# Side chains at the interface between a nanobody and a heme-binding protein

The target is a heme-binding protein from Alphaproteobacteria: MSSLEEPHRSSPRPKSEHNTYCFSPFEHPEGNVTMNTKPILTGTELDAMLSAALMEAGRLGLAATIALVDDGGYALRLHRTDGAGPMTPTVALAKARTAALMRAPSGALTARLKDEPELLRLTEYLPMPGGQPIRHDGICMGGIGVSGGNPAQDEAIAQAGLDALKSV

The starting binder is a 118-residue nanobody (VHH): QVQLVESGGGMVQPGGSLRLSCAASGFTFSDYLMSWVRRAPGKGPEWVSTIFGIEDSINYADSVKGRFTISRDNAKNTLYLQMNSLKPEDTALYYCAAQSVALKEFHWGQGTQVTVSS

Predicted structure:
Amino acid sequence: MSSLEEPHRSSPRPKSEHNTYCFSPFEHPEGNVTMNTKPILTGTELDAMLSAALMEAGRLGLAATIALVDDGGYALRLHRTDGAGPMTPTVALAKARTAALMRAPSGALTARLKDEPELLRLTEYLPMPGGQPIRHDGICMGGIGVSGGNPAQDEAIAQAGLDALKSV
Amino acid sequence: QVQLVESGGGMVQPGGSLRLSCAASGFTFSDYLMSWVRRAPGKGPEWVSTIFGIEDSINYADSVKGRFTISRDNAKNTLYLQMNSLKPEDTALYYCAAQSVALKEFHWGQGTQVTVSS
Repeated sequence: MSSLEEPHRSSPRPKSEHNTYCFSPFEHPEGNVTMNTKPILTGTELDAMLSAALMEAGRLGLAATIALVDDGGYALRLHRTDGAGPMTPTVALAKARTAALMRAPSGALTARLKDEPELLRLTEYLPMPGGQPIRHDGICMGGIGVSGGNPAQDEAIAQAGLDALKSV
Repeated sequence: QVQLVESGGGMVQPGGSLRLSCAASGFTFSDYLMSWVRRAPGKGPEWVSTIFGIEDSINYADSVKGRFTISRDNAKNTLYLQMNSLKPEDTALYYCAAQSVALKEFHWGQGTQVTVSS
């Protein structure tokens, strides 16, 4: 490829809060990039997000389920508080997956129903508020989904989780 | 085995009211996301309202907010749409739809006709 960049060190080490997979350096790791990298959520970020979301649910006096998924919609964390209804794990996961795959809030699908009611047939997606994409530098790393409150409460809990990532 | 049967349509003058019902059977009604969708003559389908019983989540299209009220009675497995202050542009075939996230299922009724004219 004629536009291959000059060799330089990209990420010095995988100790960043935003884990980027880097080649172990053989003196010139930056000079031969065969694949792009992307940030991924680690346990540290996931635990911080989950803790903040749980704190907000507690502040609101709610029994809720909170789901965190990767950018493909697969579960990384699922926490159902005592008293959260039996469907809330399924719904929280669906909201998180919807947000991750759509790269957009799950509630944004509600607005699209006005012009695209056939979206109700896409059973893999849930057009309800309470799911949010998790982003780093514009790149979606996954999704957070919340079930157990009303739409505004579920959004507030999800946002508290997102806000915790910004302080990490 | 899932059945959705709409009823309660009819003719009404502008400013009038109607209450639509959708009787459901063959599934655990309380676990389903329920919607009303309408199809006006010569137009494509238009979403009207959605209710999800587990979270008391209710949403309306802007065109019906303040005039229509969606509700459900889980004990009777019935979805309702109370339509007030009806306008000629509300004339349409009204369908109920049911979606299960857990079972990844979608079901659609046959519709009930609402006609608003003098």

Numbering runs sequentially along each chain, without an antibody scheme. All structures and binding outcomes here are computational estimates, and none has been measured.

The target site combines helices, bearing M87, V91, K95, L113 and L120, with loops spanning L122 to P129 and G148 to N150. Much of it is hydrophobic. The nanobody meets it with its binding loops, CDR1, CDR2 and CDR3, and with framework residues P45 and W47.

Each variant is built on the best design so far, called the reference, and compared with it. The starting nanobody is the first reference.

## CDR2 and its neighboring loops

What does S57T do in CDR2?

Prediction: The modelled interface deteriorates. Binder S57 only grazes target M128 and P151. Threonine keeps the hydroxyl and adds a methyl near the backbone, which may fit awkwardly, but the variant has no reliable pose to show this.

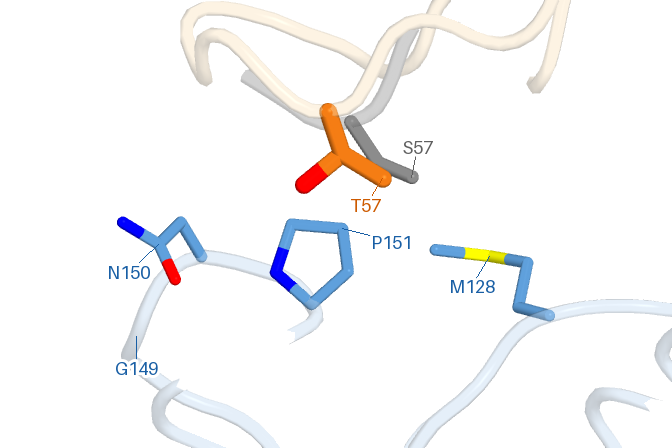
S57T laid onto the reference pose near target M128 and P151, with the old side chain gray, the new one orange and target residues blue. Here and below, any dashes link polar atoms that lie close in one sampled model; the text follows the consensus of the predictions, so the two can differ.

How does D31R+S35D+I54P fare across CDR1 and CDR2?

Prediction: The calculation disfavors it. In the reference, binder D31 and I54 rest against target M87, while binder S35 brushes target L120. The new contacts are uncertain. A charge beside leucine or a proline constraining CDR2 could each be costly.

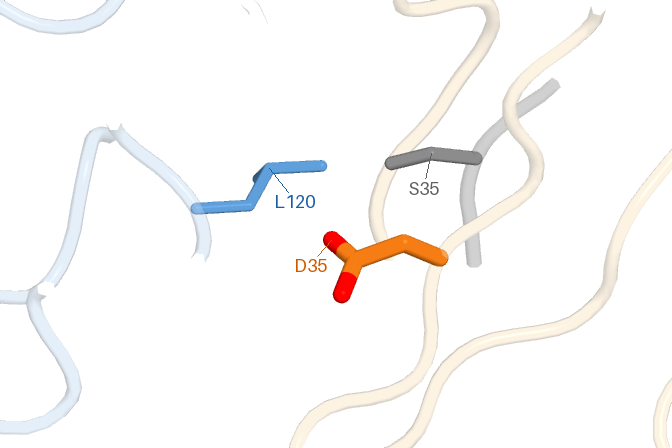
S35D beside target L120.

What happens with I54L+E55R+F106E, in CDR2 and CDR3?

Prediction: This variant is also disfavored. Binder E55 normally forms a salt bridge with target K95 and a hydrogen bond with target S147, and binder F106 lies against target L120 and R121. No dependable pose emerges. Reversing one charge and replacing a ring with another charge both seem harsher than putting leucine by target M87, though the effects cannot be separated.

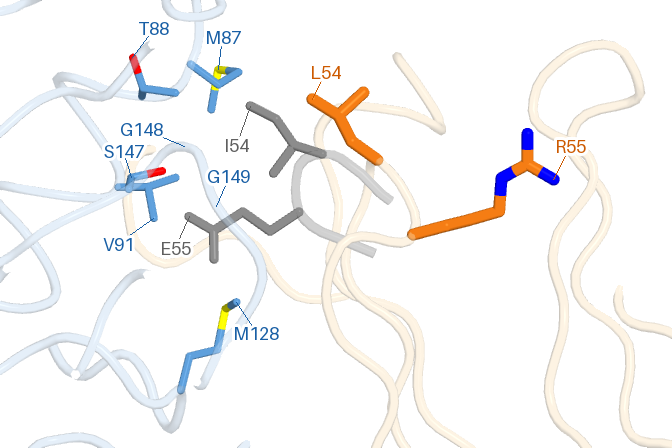
E55R and I54L overlaid on the reference pose, with target M87, V91, M128 and S147.

And E55D+Q99V+K104N, in the same loops?

Prediction: The modelled interface worsens, and its geometry is unresolved. Aspartate keeps the charge of binder E55 but has less reach toward target K95. Valine cannot make the side-chain hydrogen bond that binder Q99 offers the backbone of target Y125. Binder K104 has only a glancing contact with target T123 to lose.

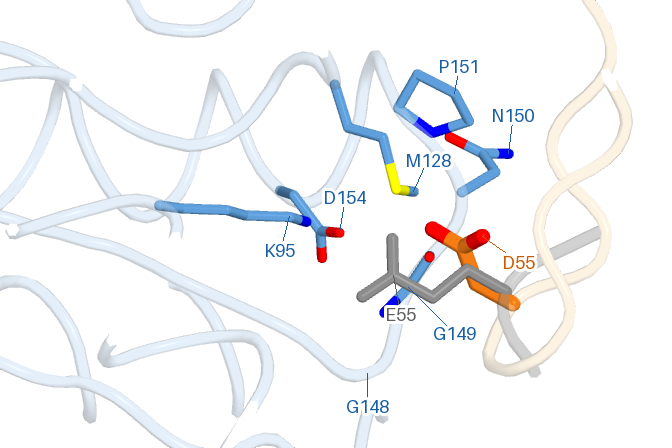
E55D placed on the reference pose among target K95, M128 and D154.

What comes of F29I+F52H+I54F in CDR1 and CDR2?

Prediction: The reference is favored over it. Binder F52 sits against target V91 and M128, binder I54 meets target M87, and binder F29 has no lasting contact. The more polar histidine may suit this greasy patch less well, but without a trustworthy pose that remains a guess.

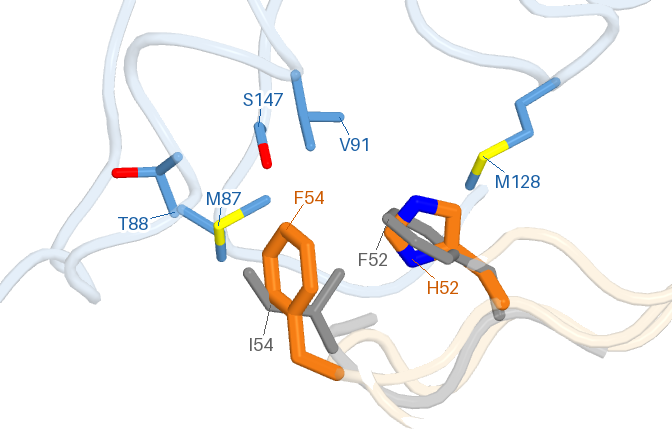
F52H and I54F with target M87, T88, V91 and M128.

Where does I54F+Q99K+A102P, spanning CDR2 and CDR3, land?

Prediction: It comes out about level, so the reference stays. The swaps alter the binder's I54 contact with target M87, its Q99 bond to the target Y125 backbone, and its faint A102 contact with target M87 and T90. The variant cannot be placed with confidence, and the swaps could be neutral or offset one another.

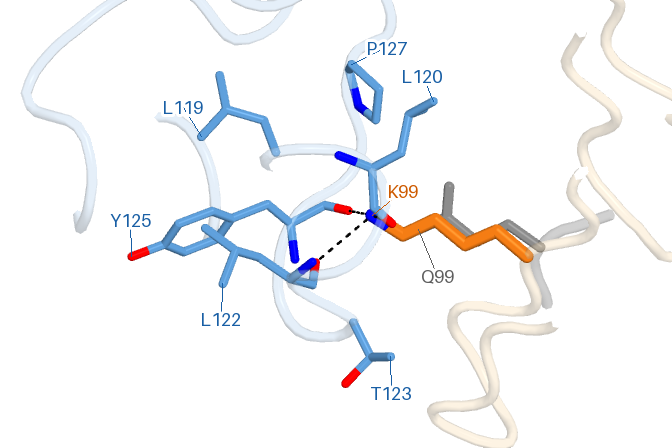
Q99K near target L120, L122, T123 and Y125.

Does T50A, in CDR2, make a difference?

Prediction: Yes, the modelled interface deteriorates. Binder T50 only skims target L113, and alanine's placement is uncertain. The contacts do not explain the loss.

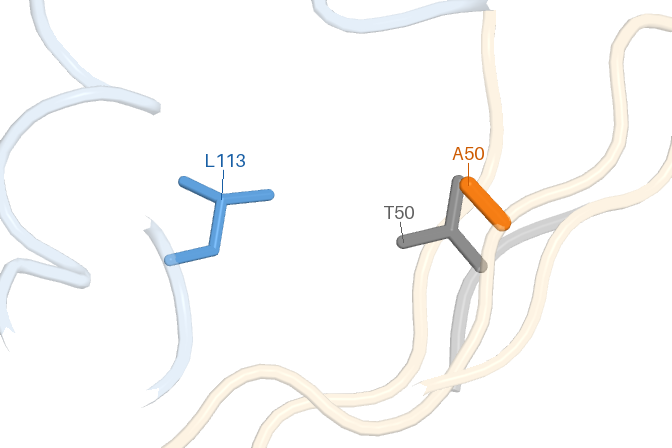
T50A next to target L113.

## Around target L120 and the adjoining loops

What does Q99K do on its own in CDR3?

Prediction: The modelled interface improves. Where binder Q99 hydrogen-bonds to the backbone of target Y125, K99 bonds to the backbones of target L120, L122 and Y125 and lies against target L120 and T123. Lysine's flexible chain ends in a positive group well suited to a cluster of carbonyl oxygens, which probably explains the gain. Q99K joins the reference.

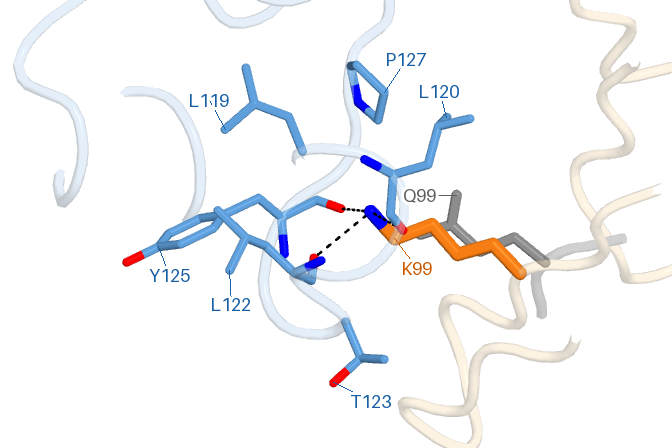
Q99K with target L119, L120, L122, T123 and Y125.

How is S35L received in CDR1?

Prediction: It is strongly disfavored. Binder S35 just reaches target L120, so leucine might look like a natural hydrophobic partner, yet the variant has no credible pose. Position 35 usually points into a closely packed part of a nanobody, and replacing serine may disturb its neighbors.

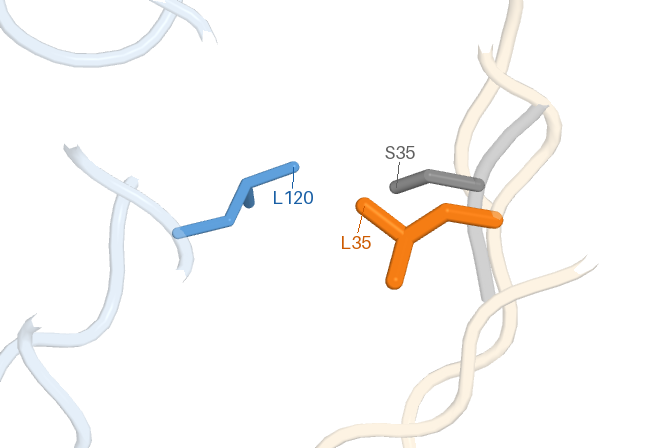
S35L beside target L120.

What about S57Q in CDR2?

Prediction: The calculation disfavors it. Binder S57 lightly touches target M128, P129 and P151. Glutamine's contacts are unresolved, but its flexible polar amide may add reach without matching that nonpolar surface.

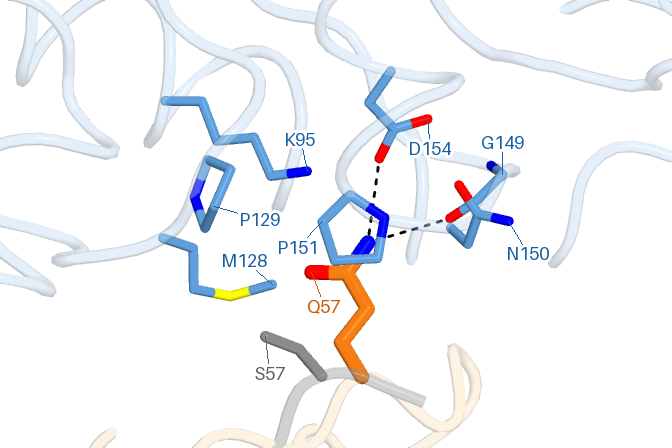
S57Q near target M128, P129 and P151.

How does D31V+T50L+E55S, in CDR1 and CDR2, compare?

Prediction: The modelled interface declines. Binder V31 loses the contact D31 has with target M87, and binder L50 still only grazes target L113. Binder S55 merely brushes target G149, giving up glutamate's salt bridge to target K95, its packing against target M128 and S147, and its hydrogen bonds to target S147 and the G148 backbone. A new salt bridge between binder K104 and target E124 apparently cannot make up for these losses.

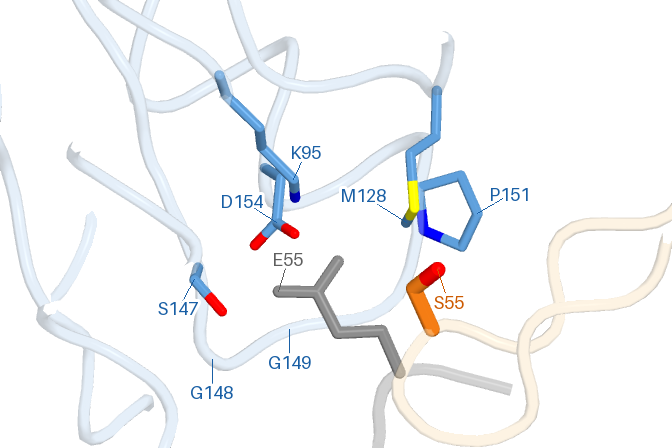
E55S among target K95, M128, S147, G148 and G149.

What follows from F29I+D56G+A102P, with a swap in each CDR?

Prediction: The modelled interface deteriorates sharply. Binder F29 makes no stable contact, while binder D56 and A102 only skim target P151 and T90, respectively. These contacts explain little, and no firm pose is available. Glycine loosens a backbone and proline restricts it, so altered loop shape is one possibility.

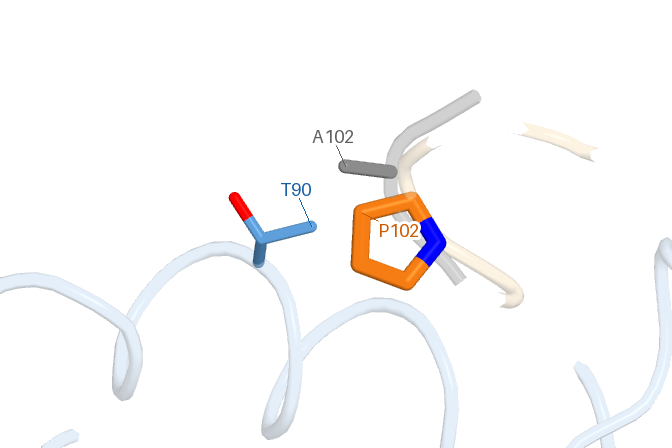
A102P next to target T90.

How does S35W fare in CDR1?

Prediction: It is disfavored. Binder W35 presses against target L120, which serine only grazes, and binder V101 gains target T90. However, packing is lost between binder D31 and target M87, binder E55 and target S147, and binder N59 and target T110. The local gain seems to cost fit elsewhere. Size alone cannot be the explanation, since the smaller leucine fares worse.

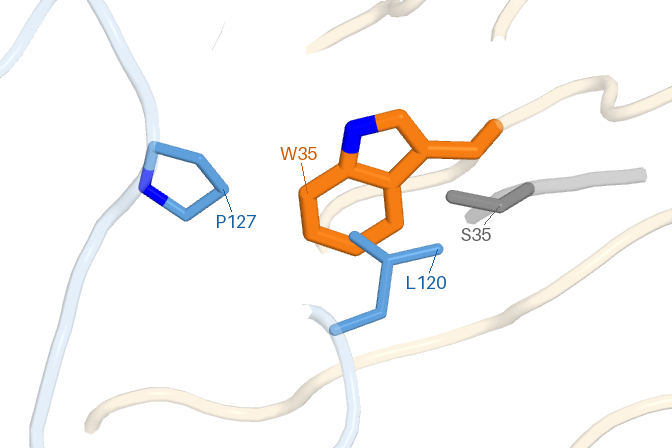
S35W with target L120 and P127.

## The surface around target M128 and M87

What does E55I do by itself in CDR2?

Prediction: The calculation heavily disfavors it. Isoleucine cannot reproduce binder E55's salt bridge to target K95 or its side-chain hydrogen bonding around target S147 and G148. Although the new pose is uncertain, this isolated swap suggests that the polar network outweighs any repulsion between glutamate and nearby target D154.

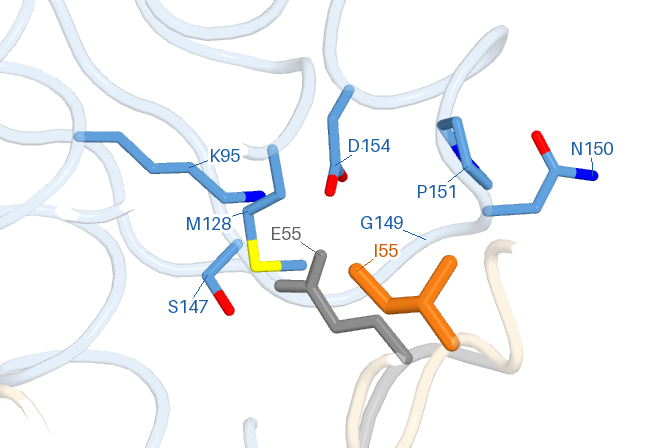
E55I among target K95, M128, S147 and D154.

And S57Y, in the same loop?

Prediction: The modelled interface improves greatly. Binder Y57 settles against target M128, P129 and P151, which serine hardly reaches. Aromatic rings pair well with methionine and proline, plausibly supplying the broad face that threonine and glutamine lack. Binder E55 also gains packing with target V91 and K95 but loses its bond to the target G148 backbone, and binder N59 loses its packing with target T110. S57Y is carried forward alongside Q99K.

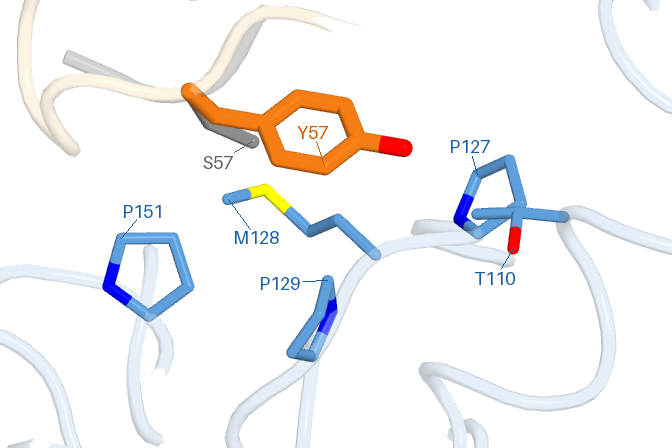
S57Y with target T110, M128, P129 and P151.

What is the effect of L33Y+D56G+K104L, across all three CDRs?

Prediction: The calculation favors it. Binder L33 only brushes target L120 and L126, whereas Y33 lies against target L126 and P127 and hydrogen-bonds to the P127 backbone. Binder L104 fits more closely against target T123 than lysine does, and binder G56 drops aspartate's faint contacts with target N150 and P151.

Elsewhere, binder S35 now rests on target L120, and binder E55 regains its target G148 bond while losing its packing with target V91 and K95. The closer fit at binder positions 33 and 104 may drive the gain, but no swap is isolated. All three enter the reference.

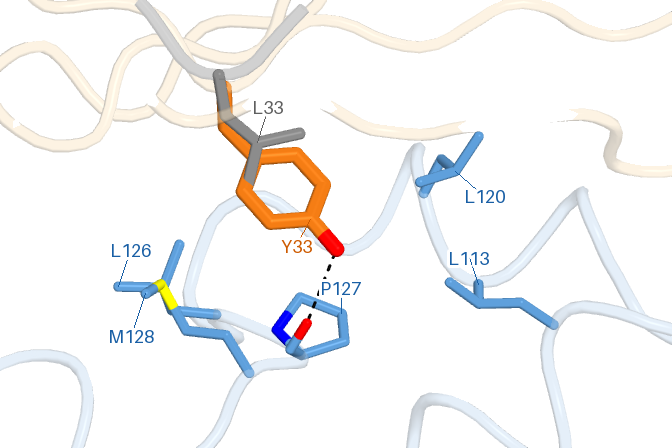
L33Y near target L120, L126 and P127.

What does I54F do alone in CDR2?

Prediction: The outcome is essentially unchanged, and the swap is not kept. Binder F54 retains isoleucine's contact with target M87 and extends to target T88 and V91. That gain may be offset by the loss of binder E55's bond to the target G148 backbone, binder V101's contact with target T90, and a reference salt bridge between binder framework residue D62 and target K114.

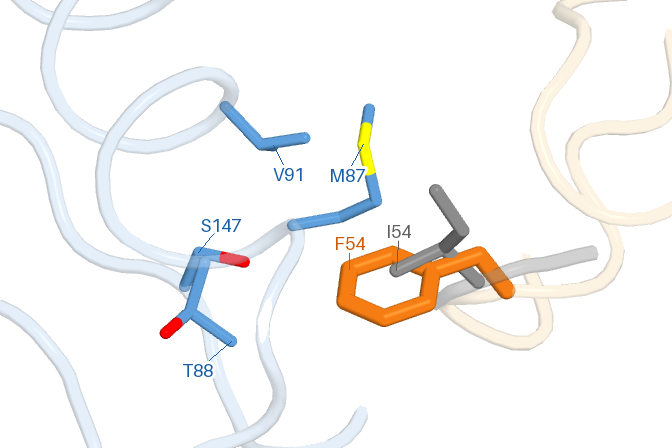
I54F with target M87, T88 and V91.

## The whole interface

The best design carries L33Y+D56G+S57Y+Q99K+K104L. Its interface is confidently modelled and strongly favored over that of the starting nanobody.

Its sequence is: QVQLVESGGGMVQPGGSLRLSCAASGFTFSDYYMSWVRRAPGKGPEWVSTIFGIEGYINYADSVKGRFTISRDNAKNTLYLQMNSLKPEDTALYYCAAKSVALLEFHWGQGTQVTVSS

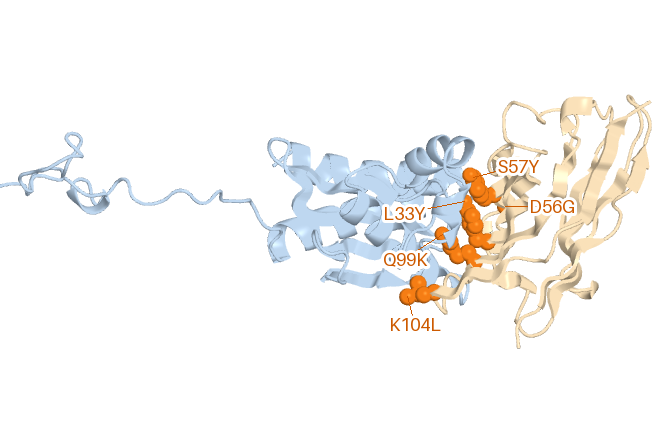
The final complex, with the target pale blue, the binder pale orange and side chains that differ from the start as orange spheres.

Against this target, the predictions favor polar anchors surrounded by hydrophobic packing. Single swaps give the clearest support to three binder side chains: lysine at 99 for the target backbone around L120 to Y125, glutamate at 55 for target K95 and S147, and tyrosine at 57 for target M128, P129 and P151.

Binder Y33 and L104 are favored as part of a group with G56. Binder W47, F52 and F106 supply further aromatic packing in the model, though none is tested alone, and position 54 accepts isoleucine or phenylalanine.

The calculations disfavor replacing binder E55, putting threonine or glutamine at 57, trimming T50 to alanine, or enlarging S35 to leucine or tryptophan. Added bulk appears to help only where the rest of the modelled interface can accommodate it.